Substitutions in a nanobody against an HMA domain-containing protein

The target, an HMA domain-containing protein from Diaporthales (possibly one domain of it): MADSQTFKYHVAMSCGGCSGAVTRVLTKAKDNGDVDNFNVNLKGQYAEFTTKPSNEDAIFQKISKTGKATHKWDSWAAENPEDAAKAEKEAAEEAAKQE

The starting nanobody, numbered sequentially along the chain: QVQLVESGGGLVQAGDSLRLSCAASGRTSSLSTMAWFRQAPGKEREFVAAIHTTYGITYYADSVRGRFTISKDNAKNTVNLRMNSLKSEDTAIYYCAAMHLFFASKLREDKYYDYWGQGTQVTVSS

Predicted structure:
């Protein structure tokens, strides 16, 4: 917990079924104590999860096993700058609506 | 690799206004968000306001909404906090902070900010 960090990945999710699969994986990881917190966003096509840095790759592999193309956000954004910018704008607007 | 320097703090009377500035230098182009946090004596550091550096979307703690305004001056790489209708409970050290990777659900949590300034004292006397 004190050493946990939040990691962000692009996950190619085209529908609610896709994000549901990723959500189930991360829910199980949280229930097992492997993840402290997570957020899956279909419109932003990302998954965020909080875990110890030593556990990051294990969680990444579990998300990848859903069959959805999964990449570190920074790497994906560098190759997909317009898509990444659109996704970030939508996420920022959505967060501003929450109270 | 990013440096943040706050300025503009001081001693003011309740009801007064004050403007804080945070100058960012270094590799600032990769910053997604800049924010203000504050810490009063004996209390934990708390979120005040944030602004998305590219889109200008702003976020406020409920305790300051309507009284404080965060803004960004792109030409100067400066983020400002205009604080109106100050109260004694606003007395604190105010910290500028910056976030690289945008975590939309973590904007109010200090542990997700990568860079921090030294802080500037704001004291509001009644």
């Amino acid at each position: 917990m004190a050493d946990s960090q939040t990691f962000k990945y692009h996950v190619a999710m085209s529908c609610g079924g896709c994000s549901g699969a990723v959500t189930r994986v991360l829910t199980k990881a949280k229930d097992n104590g492997d993840v402290d917190n997570f957020n899956v966003n279909l419109k932003g096509q990302y998954a965020e999860f909080t875990t110890k840095p030593s556990n990051e790759d294990a969680i990444f592999q579990k998300i990848s096993k859903t069959g959805k193309a999964t990449h570190k956000w920074d790497s994906w954004a560098a190759e997909n700058p317009e898509d990444a910018a659109k996704a970030e704008k939508e996420a920022a607007e959505e967060a501003a609506k929450q109270e | 690799q990013v440096q943040l320097v706050e300025s503009g703090g001081g001693l003011v009377q309740a009801g007064d206004s004050l403007r804080l500035s945070c100058a960012a230098s270094g590799r600032t182009s990769s910053l997604s968000t800049m924010a203000w946090f504050r810490q009063a004596p004996g209390k934990e550091r708390e979120f005040v306001a944030a602004i998305h550096t590219t889109y200008g979307i702003t976020y406020y703690a409920d305790s300051v909404r309507g009284r404080f305004t965060i803004s960004k001056d792109n030409a100067k790489n400066t983020v400002n906090l205009r604080m109106n209708s100050l109260k004694s409970e606003d007395t604190a050290i105010y910290y500028c902070a910056a976030m690289h990777l945008f975590f939309a659900s973590k904007l109010r949590e200090d542990k997700y900010y990568d860079y921090w300034g030294q802080g500037t004292q704001v004291t509001v006397s009644s």

All structures and binding changes described here are computed predictions, and none has been checked by experiment.

1. Q: In the binder's CDR2, Ile57 rests against target Ala92 and Glu93, while Tyr59 hydrogen-bonds to the Ala92 backbone and covers Ala95 and Ala96. What does I57D+Y59Q do? A: The pair is predicted to be very damaging, leaving no reliable bound structure, so the starting design remains the parent. Polar side chains probably suit this alanine-rich helix poorly, and Asp57 could repel Glu93, but the two effects cannot be separated.

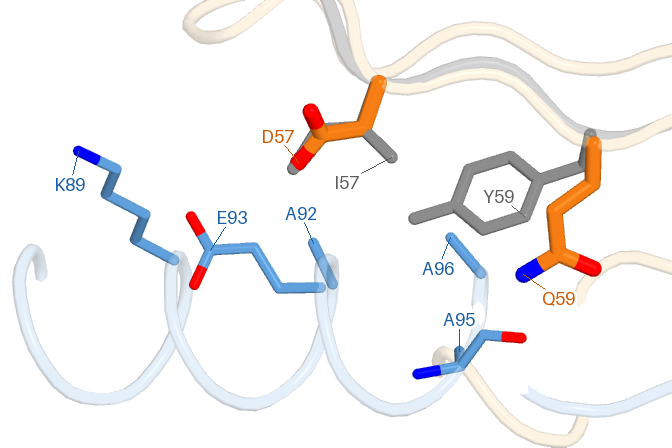
I57D+Y59Q overlaid on the parent's pose near target Ala92, Glu93, Ala95 and Ala96, with old side chains gray, new ones orange and target residues blue. Here and below, any dashes link polar atoms that lie close in one sampled model; some don't hold up in repeat predictions, and the text doesn't count them.

2. Q: Binder Tyr55, also in CDR2, hydrogen-bonds to the backbone of target Ala85 and lies against Lys89. How does Y55K fare? A: The calculation strongly disfavors it and cannot place the binder with confidence. Lysine gives up the ring and hydroxyl, and may bring an unwelcome positive charge close to Lys89.

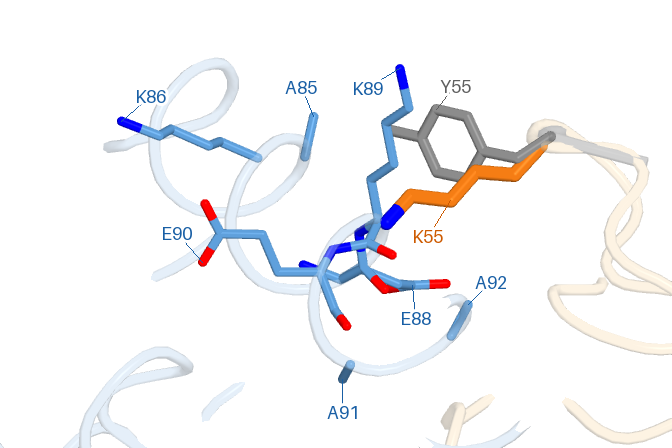
Y55K overlaid on the parent's pose near target Ala85 and Lys89.

3. Q: In CDR3, binder Phe102 sits against target Glu88, Ala91 and Ala92, and its backbone hydrogen-bonds to Lys8. Binder Leu107 only grazes target Ala95. What follows from F102R+L107Y? A: This variant is expected to be a much weaker binder, with no dependable pose. Arginine seems a poor match for the alanine methyl groups and nearby Lys8, although the bulkier Tyr107 could also contribute.

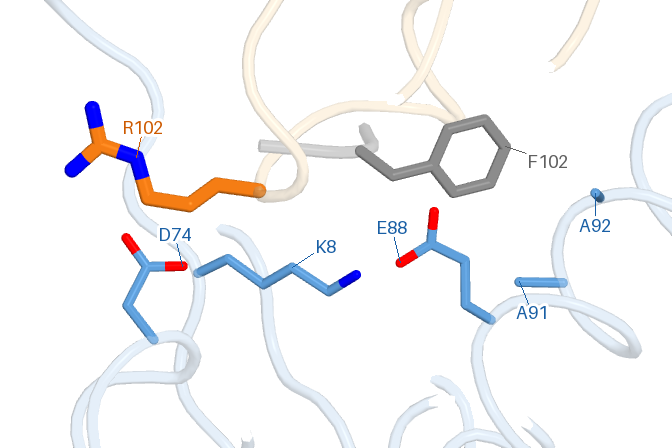
F102R overlaid on the parent's pose near target Lys8, Glu88, Ala91 and Ala92.

4. Q: What if binder Phe102 changes alone, with F102T putting a small, branched residue against target Glu88, Ala91 and Ala92? A: The substitution is predicted to destabilize the complex severely, and no clear binding mode emerges. Threonine could in principle keep the backbone bond to target Lys8, so the likelier loss is the ring's broad nonpolar surface.

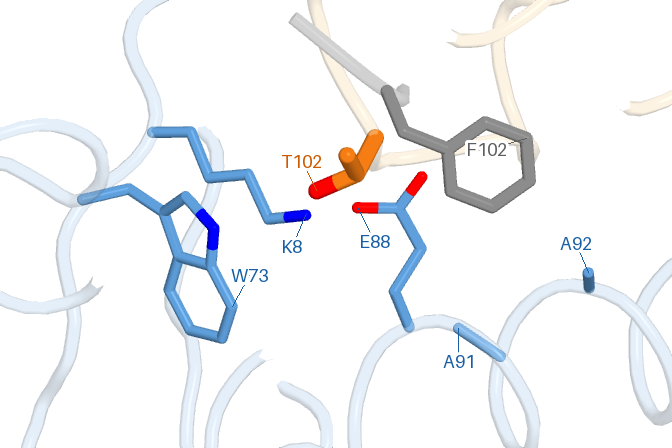
F102T overlaid on the parent's pose near target Lys8, Glu88, Ala91 and Ala92.

5. Q: F102Y keeps the binder's ring at that same patch of target helix and adds a hydroxyl. What is the effect? A: It too is predicted to be highly damaging, and the pose becomes uncertain. Aromatic character is evidently not enough. The site may lack room for the hydroxyl, or a hydrogen-bond partner to repay burying it.

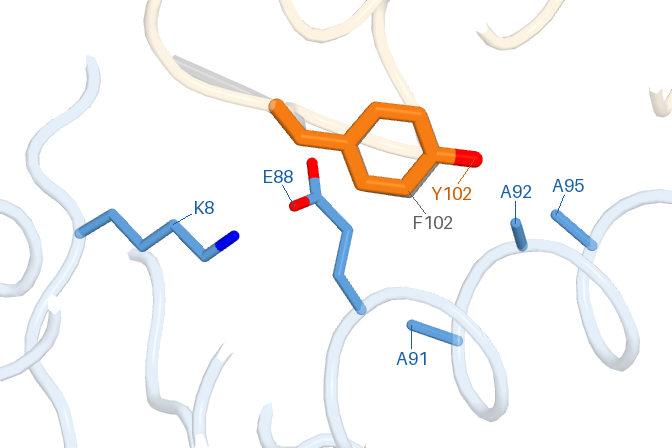
F102Y with target Lys8, Glu88, Ala91, Ala92 and Ala95.

6. Q: The binder's next residue, Phe103, lies across Thr6, Lys8 and Glu48 on the target's strands. How does F103V compare with the parent? A: It is predicted to be tolerated, with essentially no change, and is not carried forward. Valine retains only the Thr6 contact, while the backbone of binder Tyr60 gains a hydrogen bond to target Glu99. Either the ring contributes little here or the new bond offsets its loss.

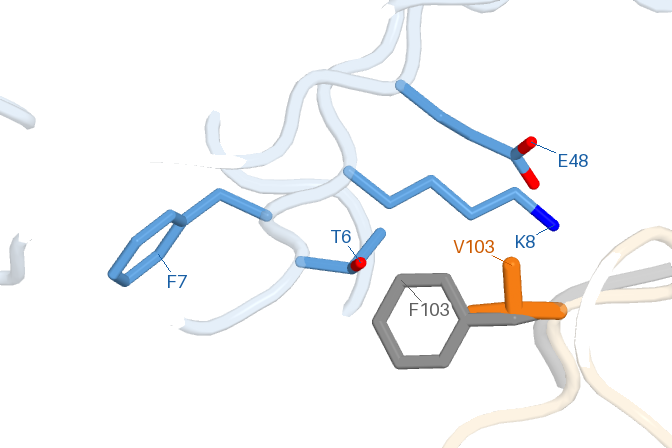
F103V with target Thr6, Phe7, Lys8 and Glu48.

7. Q: In CDR3, binder Ser105 hydrogen-bonds to target Glu48, and binder Lys111 just brushes target Ser4. What comes of S105N+K111Y? A: The pair is predicted to be advantageous and becomes the parent. Asn105 hydrogen-bonds to target Asn39 and Asn41 in place of Glu48, and Tyr111 lightly touches Ser4, Gln5 and Thr6. The backbone of binder Ala104 gains a bond to target Tyr46, while binder Tyr112 loses its bond to Thr6. An amide can both donate and accept hydrogen bonds, which plausibly suits the target's asparagines, but neither substitution can be credited alone.

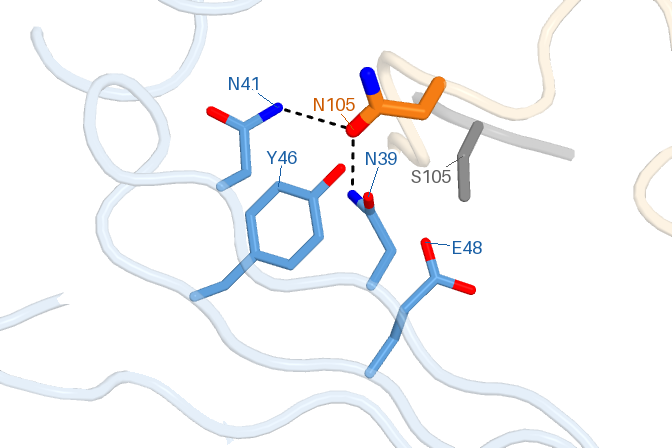
S105N with target Asn39, Asn41, Tyr46 and Glu48.

8. Q: Binder Ser32, in CDR1, makes only glancing contact with target Glu88. What happens when S32A removes its hydroxyl? A: The variant is expected to bind far more weakly, and its placement is unreliable. So slight a contact does not explain this. The hydroxyl might help hold the binder's own loops in shape.

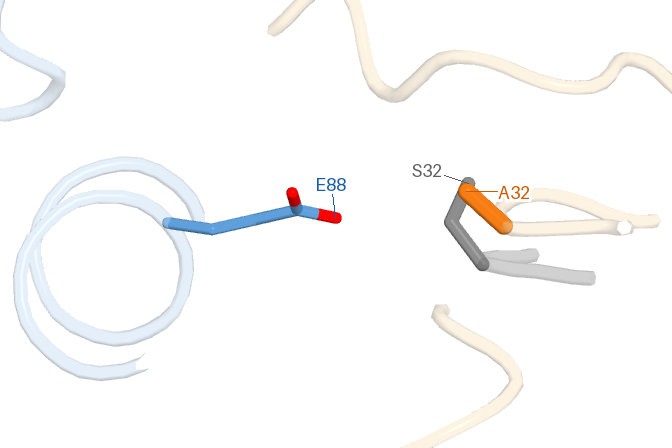
S32A with target Glu88.

9. Q: Binder Lys106, in CDR3, just reaches target Glu48. How does the nonpolar replacement K106L do? A: It is strongly disfavored by the calculation, which finds no convincing pose. Leucine is an unnatural partner for a carboxylate, but the original contact is too faint to account for the result.

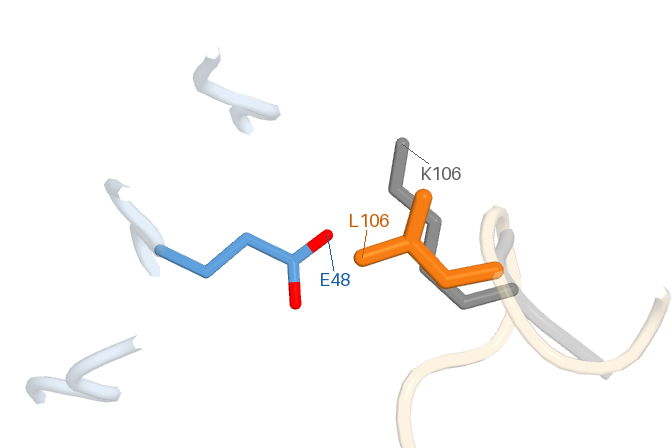
K106L with target Glu48.

10. Q: And K106S, which puts a small polar group where the binder's lysine skims target Glu48? A: Serine is also predicted to destabilize the complex greatly, leaving the pose unresolved. Leucine's bulk and greasiness therefore cannot be the whole story at this position, and the contacts offer no clear explanation.

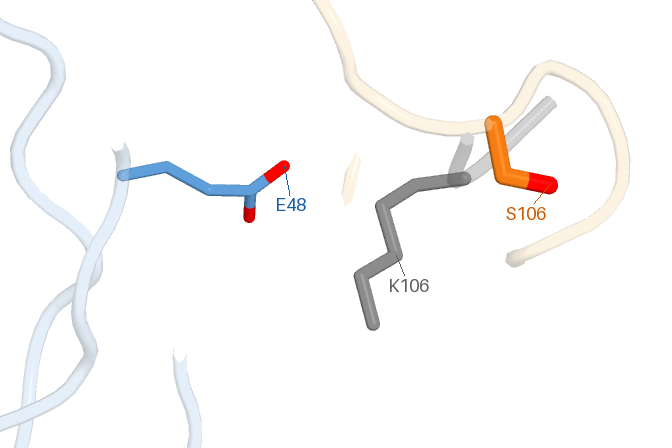
K106S overlaid on the parent's pose near target Glu48.

11. Q: The parent now carries S105N+K111Y, and its Phe102 still meets target Lys8, Glu88, Ala91 and Ala92. How does F102Y behave in this setting? A: Once again the calculation heavily disfavors it and gives no trustworthy pose. The same answer in two backgrounds suggests that the difficulty with the hydroxyl is local to this site.

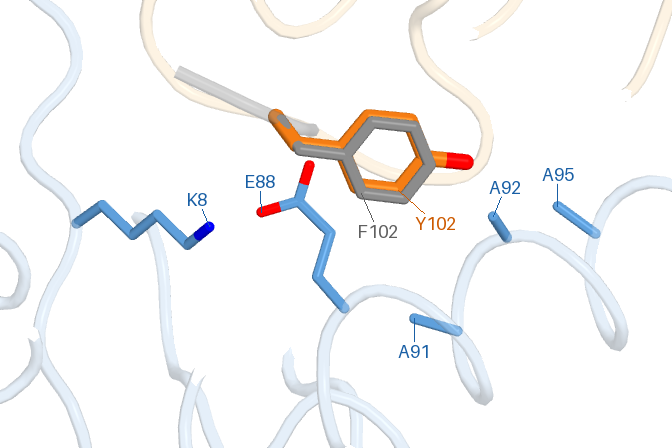
F102Y in the current parent, with target Lys8, Glu88, Ala91, Ala92 and Ala95.

12. Q: Binder Ala104, in CDR3, touches target Ala91 and hydrogen-bonds through its backbone to target Tyr46. What does A104D bring? A: A much weaker binder is expected, with no settled position on the target. The methyl group appears to occupy a tight space between helix and strand, where aspartate would add both bulk and a charge that is costly to bury.

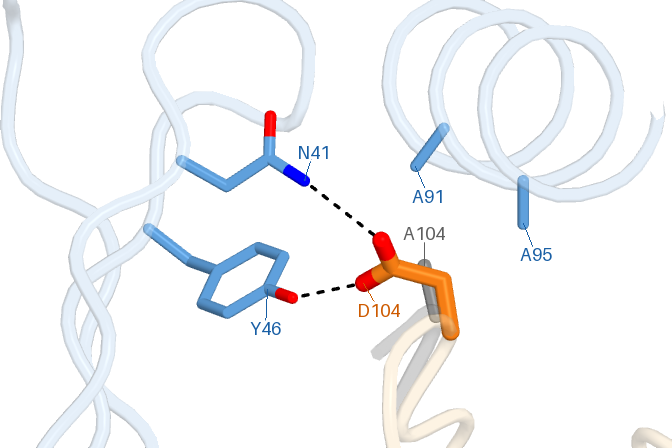
A104D with target Asn41, Tyr46, Ala91 and Ala95.

13. Q: Binder His52, in CDR2, lies against target Glu88 and hydrogen-bonds to it, while binder Asn105 bonds to target Asn39 and Asn41. What about H52N+N105H? A: Together they are predicted to be severely damaging, and the bound arrangement is left in doubt. The shorter Asn52 may fall short of Glu88, or the His105 ring may fit poorly among the asparagines. This round cannot tell which matters.

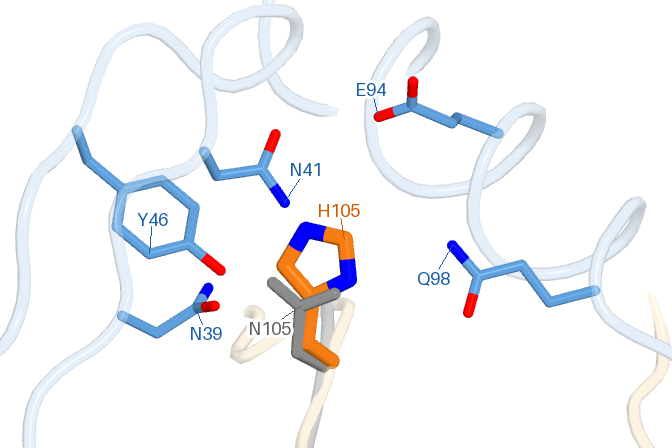
N105H overlaid on the parent's pose near target Asn39, Asn41 and Tyr46.

14. Q: A104I enlarges the binder's methyl group beside target Ala91 and Tyr46 while keeping it nonpolar. How is it received? A: It is predicted to destabilize the complex sharply, with no credible pose. Since charged and nonpolar replacements fare alike, lack of space is the simplest inference.

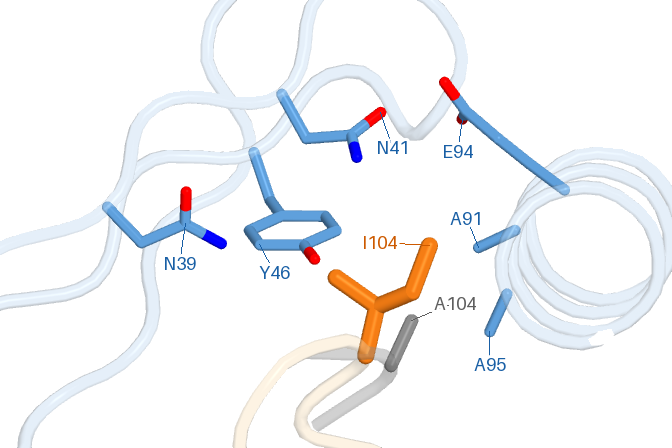
A104I with target Asn39, Asn41, Tyr46, Ala91, Glu94 and Ala95.

15. Q: Binder Tyr59 covers target Ala95 and Ala96 and bonds to the Ala92 backbone. What does Y59E do by itself? A: The calculation disfavors it by a wide margin and cannot dock it reliably. Like glutamine in round 1, glutamate lacks a flat ring to lay on the alanines. Its carboxylate also cannot donate a hydrogen bond to a backbone carbonyl, and may be repelled by target Glu99.

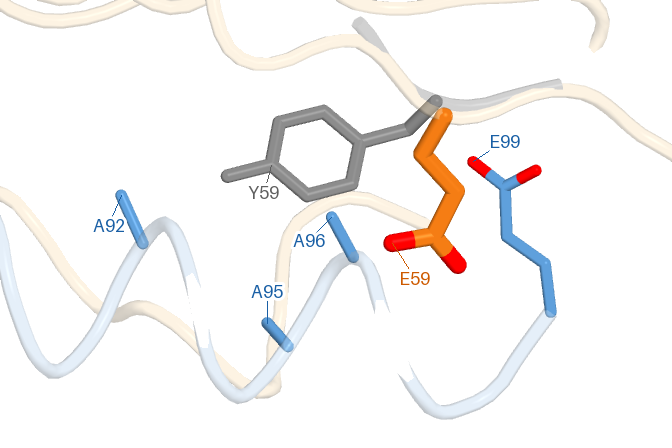
Y59E overlaid on the parent's pose near target Ala92, Ala95, Ala96 and Glu99.

16. Q: Binder His100, in CDR3, has no lasting contact with the target. What is the effect of H100E? A: It is predicted to stabilize the complex greatly and joins S105N+K111Y in the parent. Glu100 makes no persistent target contact either, so the contacts do not explain the gain. An effect on the loop's shape or on longer-range electrostatics is possible.

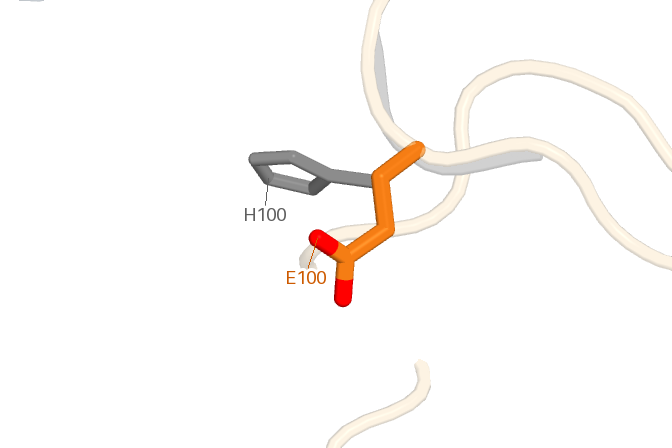
H100E, with no target residue close enough to be drawn.

17. Q: Binder Lys106 now lightly touches target Asn39 and Glu48. What happens when K106G removes the side chain altogether? A: The variant is expected to be a stronger binder and becomes the parent. Gly106 has no regular target contact, but its neighbors gain some: binder Asn105 hydrogen-bonds to target Tyr46, Tyr111 bonds to Thr6, and Tyr112 moves from Thr6 to rest against Glu48. Binder Tyr59 and Tyr60 lose their contacts with target Glu99. Because leucine and serine were both disfavored, the benefit may come from backbone angles that only glycine adopts easily.

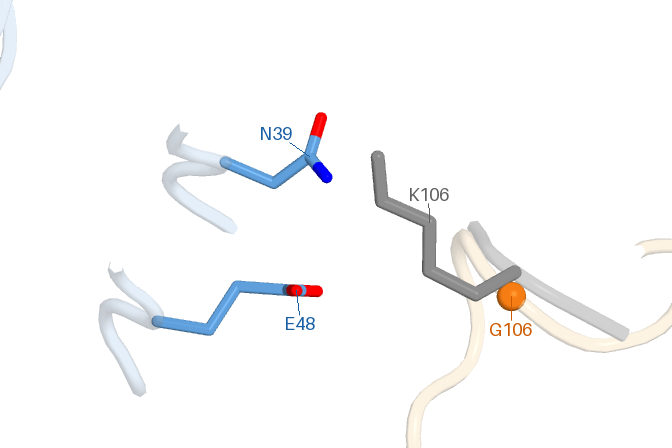
K106G with target Asn39 and Glu48.

The best design overall carries H100E+S105N+K106G+K111Y and is expected to be a much stronger binder than the start, with a confidently modelled interface: QVQLVESGGGLVQAGDSLRLSCAASGRTSSLSTMAWFRQAPGKEREFVAAIHTTYGITYYADSVRGRFTISKDNAKNTVNLRMNSLKSEDTAIYYCAAMELFFANGLREDYYYDYWGQGTQVTVSS

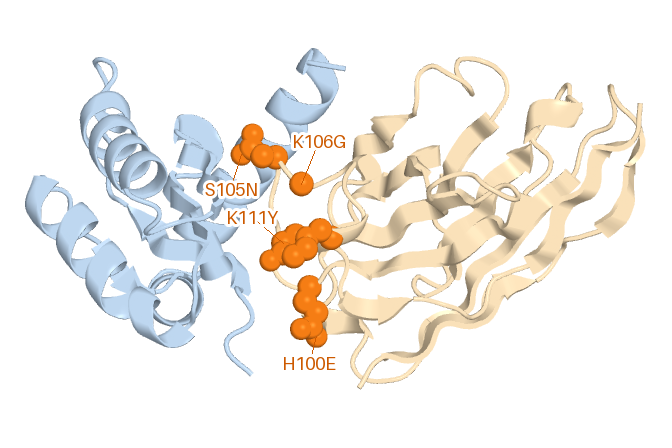
The final complex, with the target pale blue, the binder pale orange and the side chains that differ from the start shown as orange spheres.

What does this target want from a binder? Along its helix from Ala85 to Ala96, the predictions favor rings and nonpolar surface: binder Tyr55 and Tyr59 bonding to the backbone, phenylalanine specifically at 102, and a side chain as small as alanine at 104. Binder His52 and Ile57 also line this helix and are best retained, though each was changed only in a pair.

On the target's strands, the predictions favor hydrogen-bonding side chains: binder Asn105 toward Asn41 and Tyr46, Tyr111 toward Thr6, and Tyr112 toward Glu48. Binder position 103 accepts phenylalanine or valine. With little or no direct contact, the binder is still predicted to do best with serine at 32, glutamate at 100 and glycine at 106.

The calculations argue against replacing the binder's helix-facing tyrosines with charged residues, adding a hydroxyl at 102, enlarging 104, or putting leucine or serine at 106. They also caution against assuming that a residue with few contacts is free to change.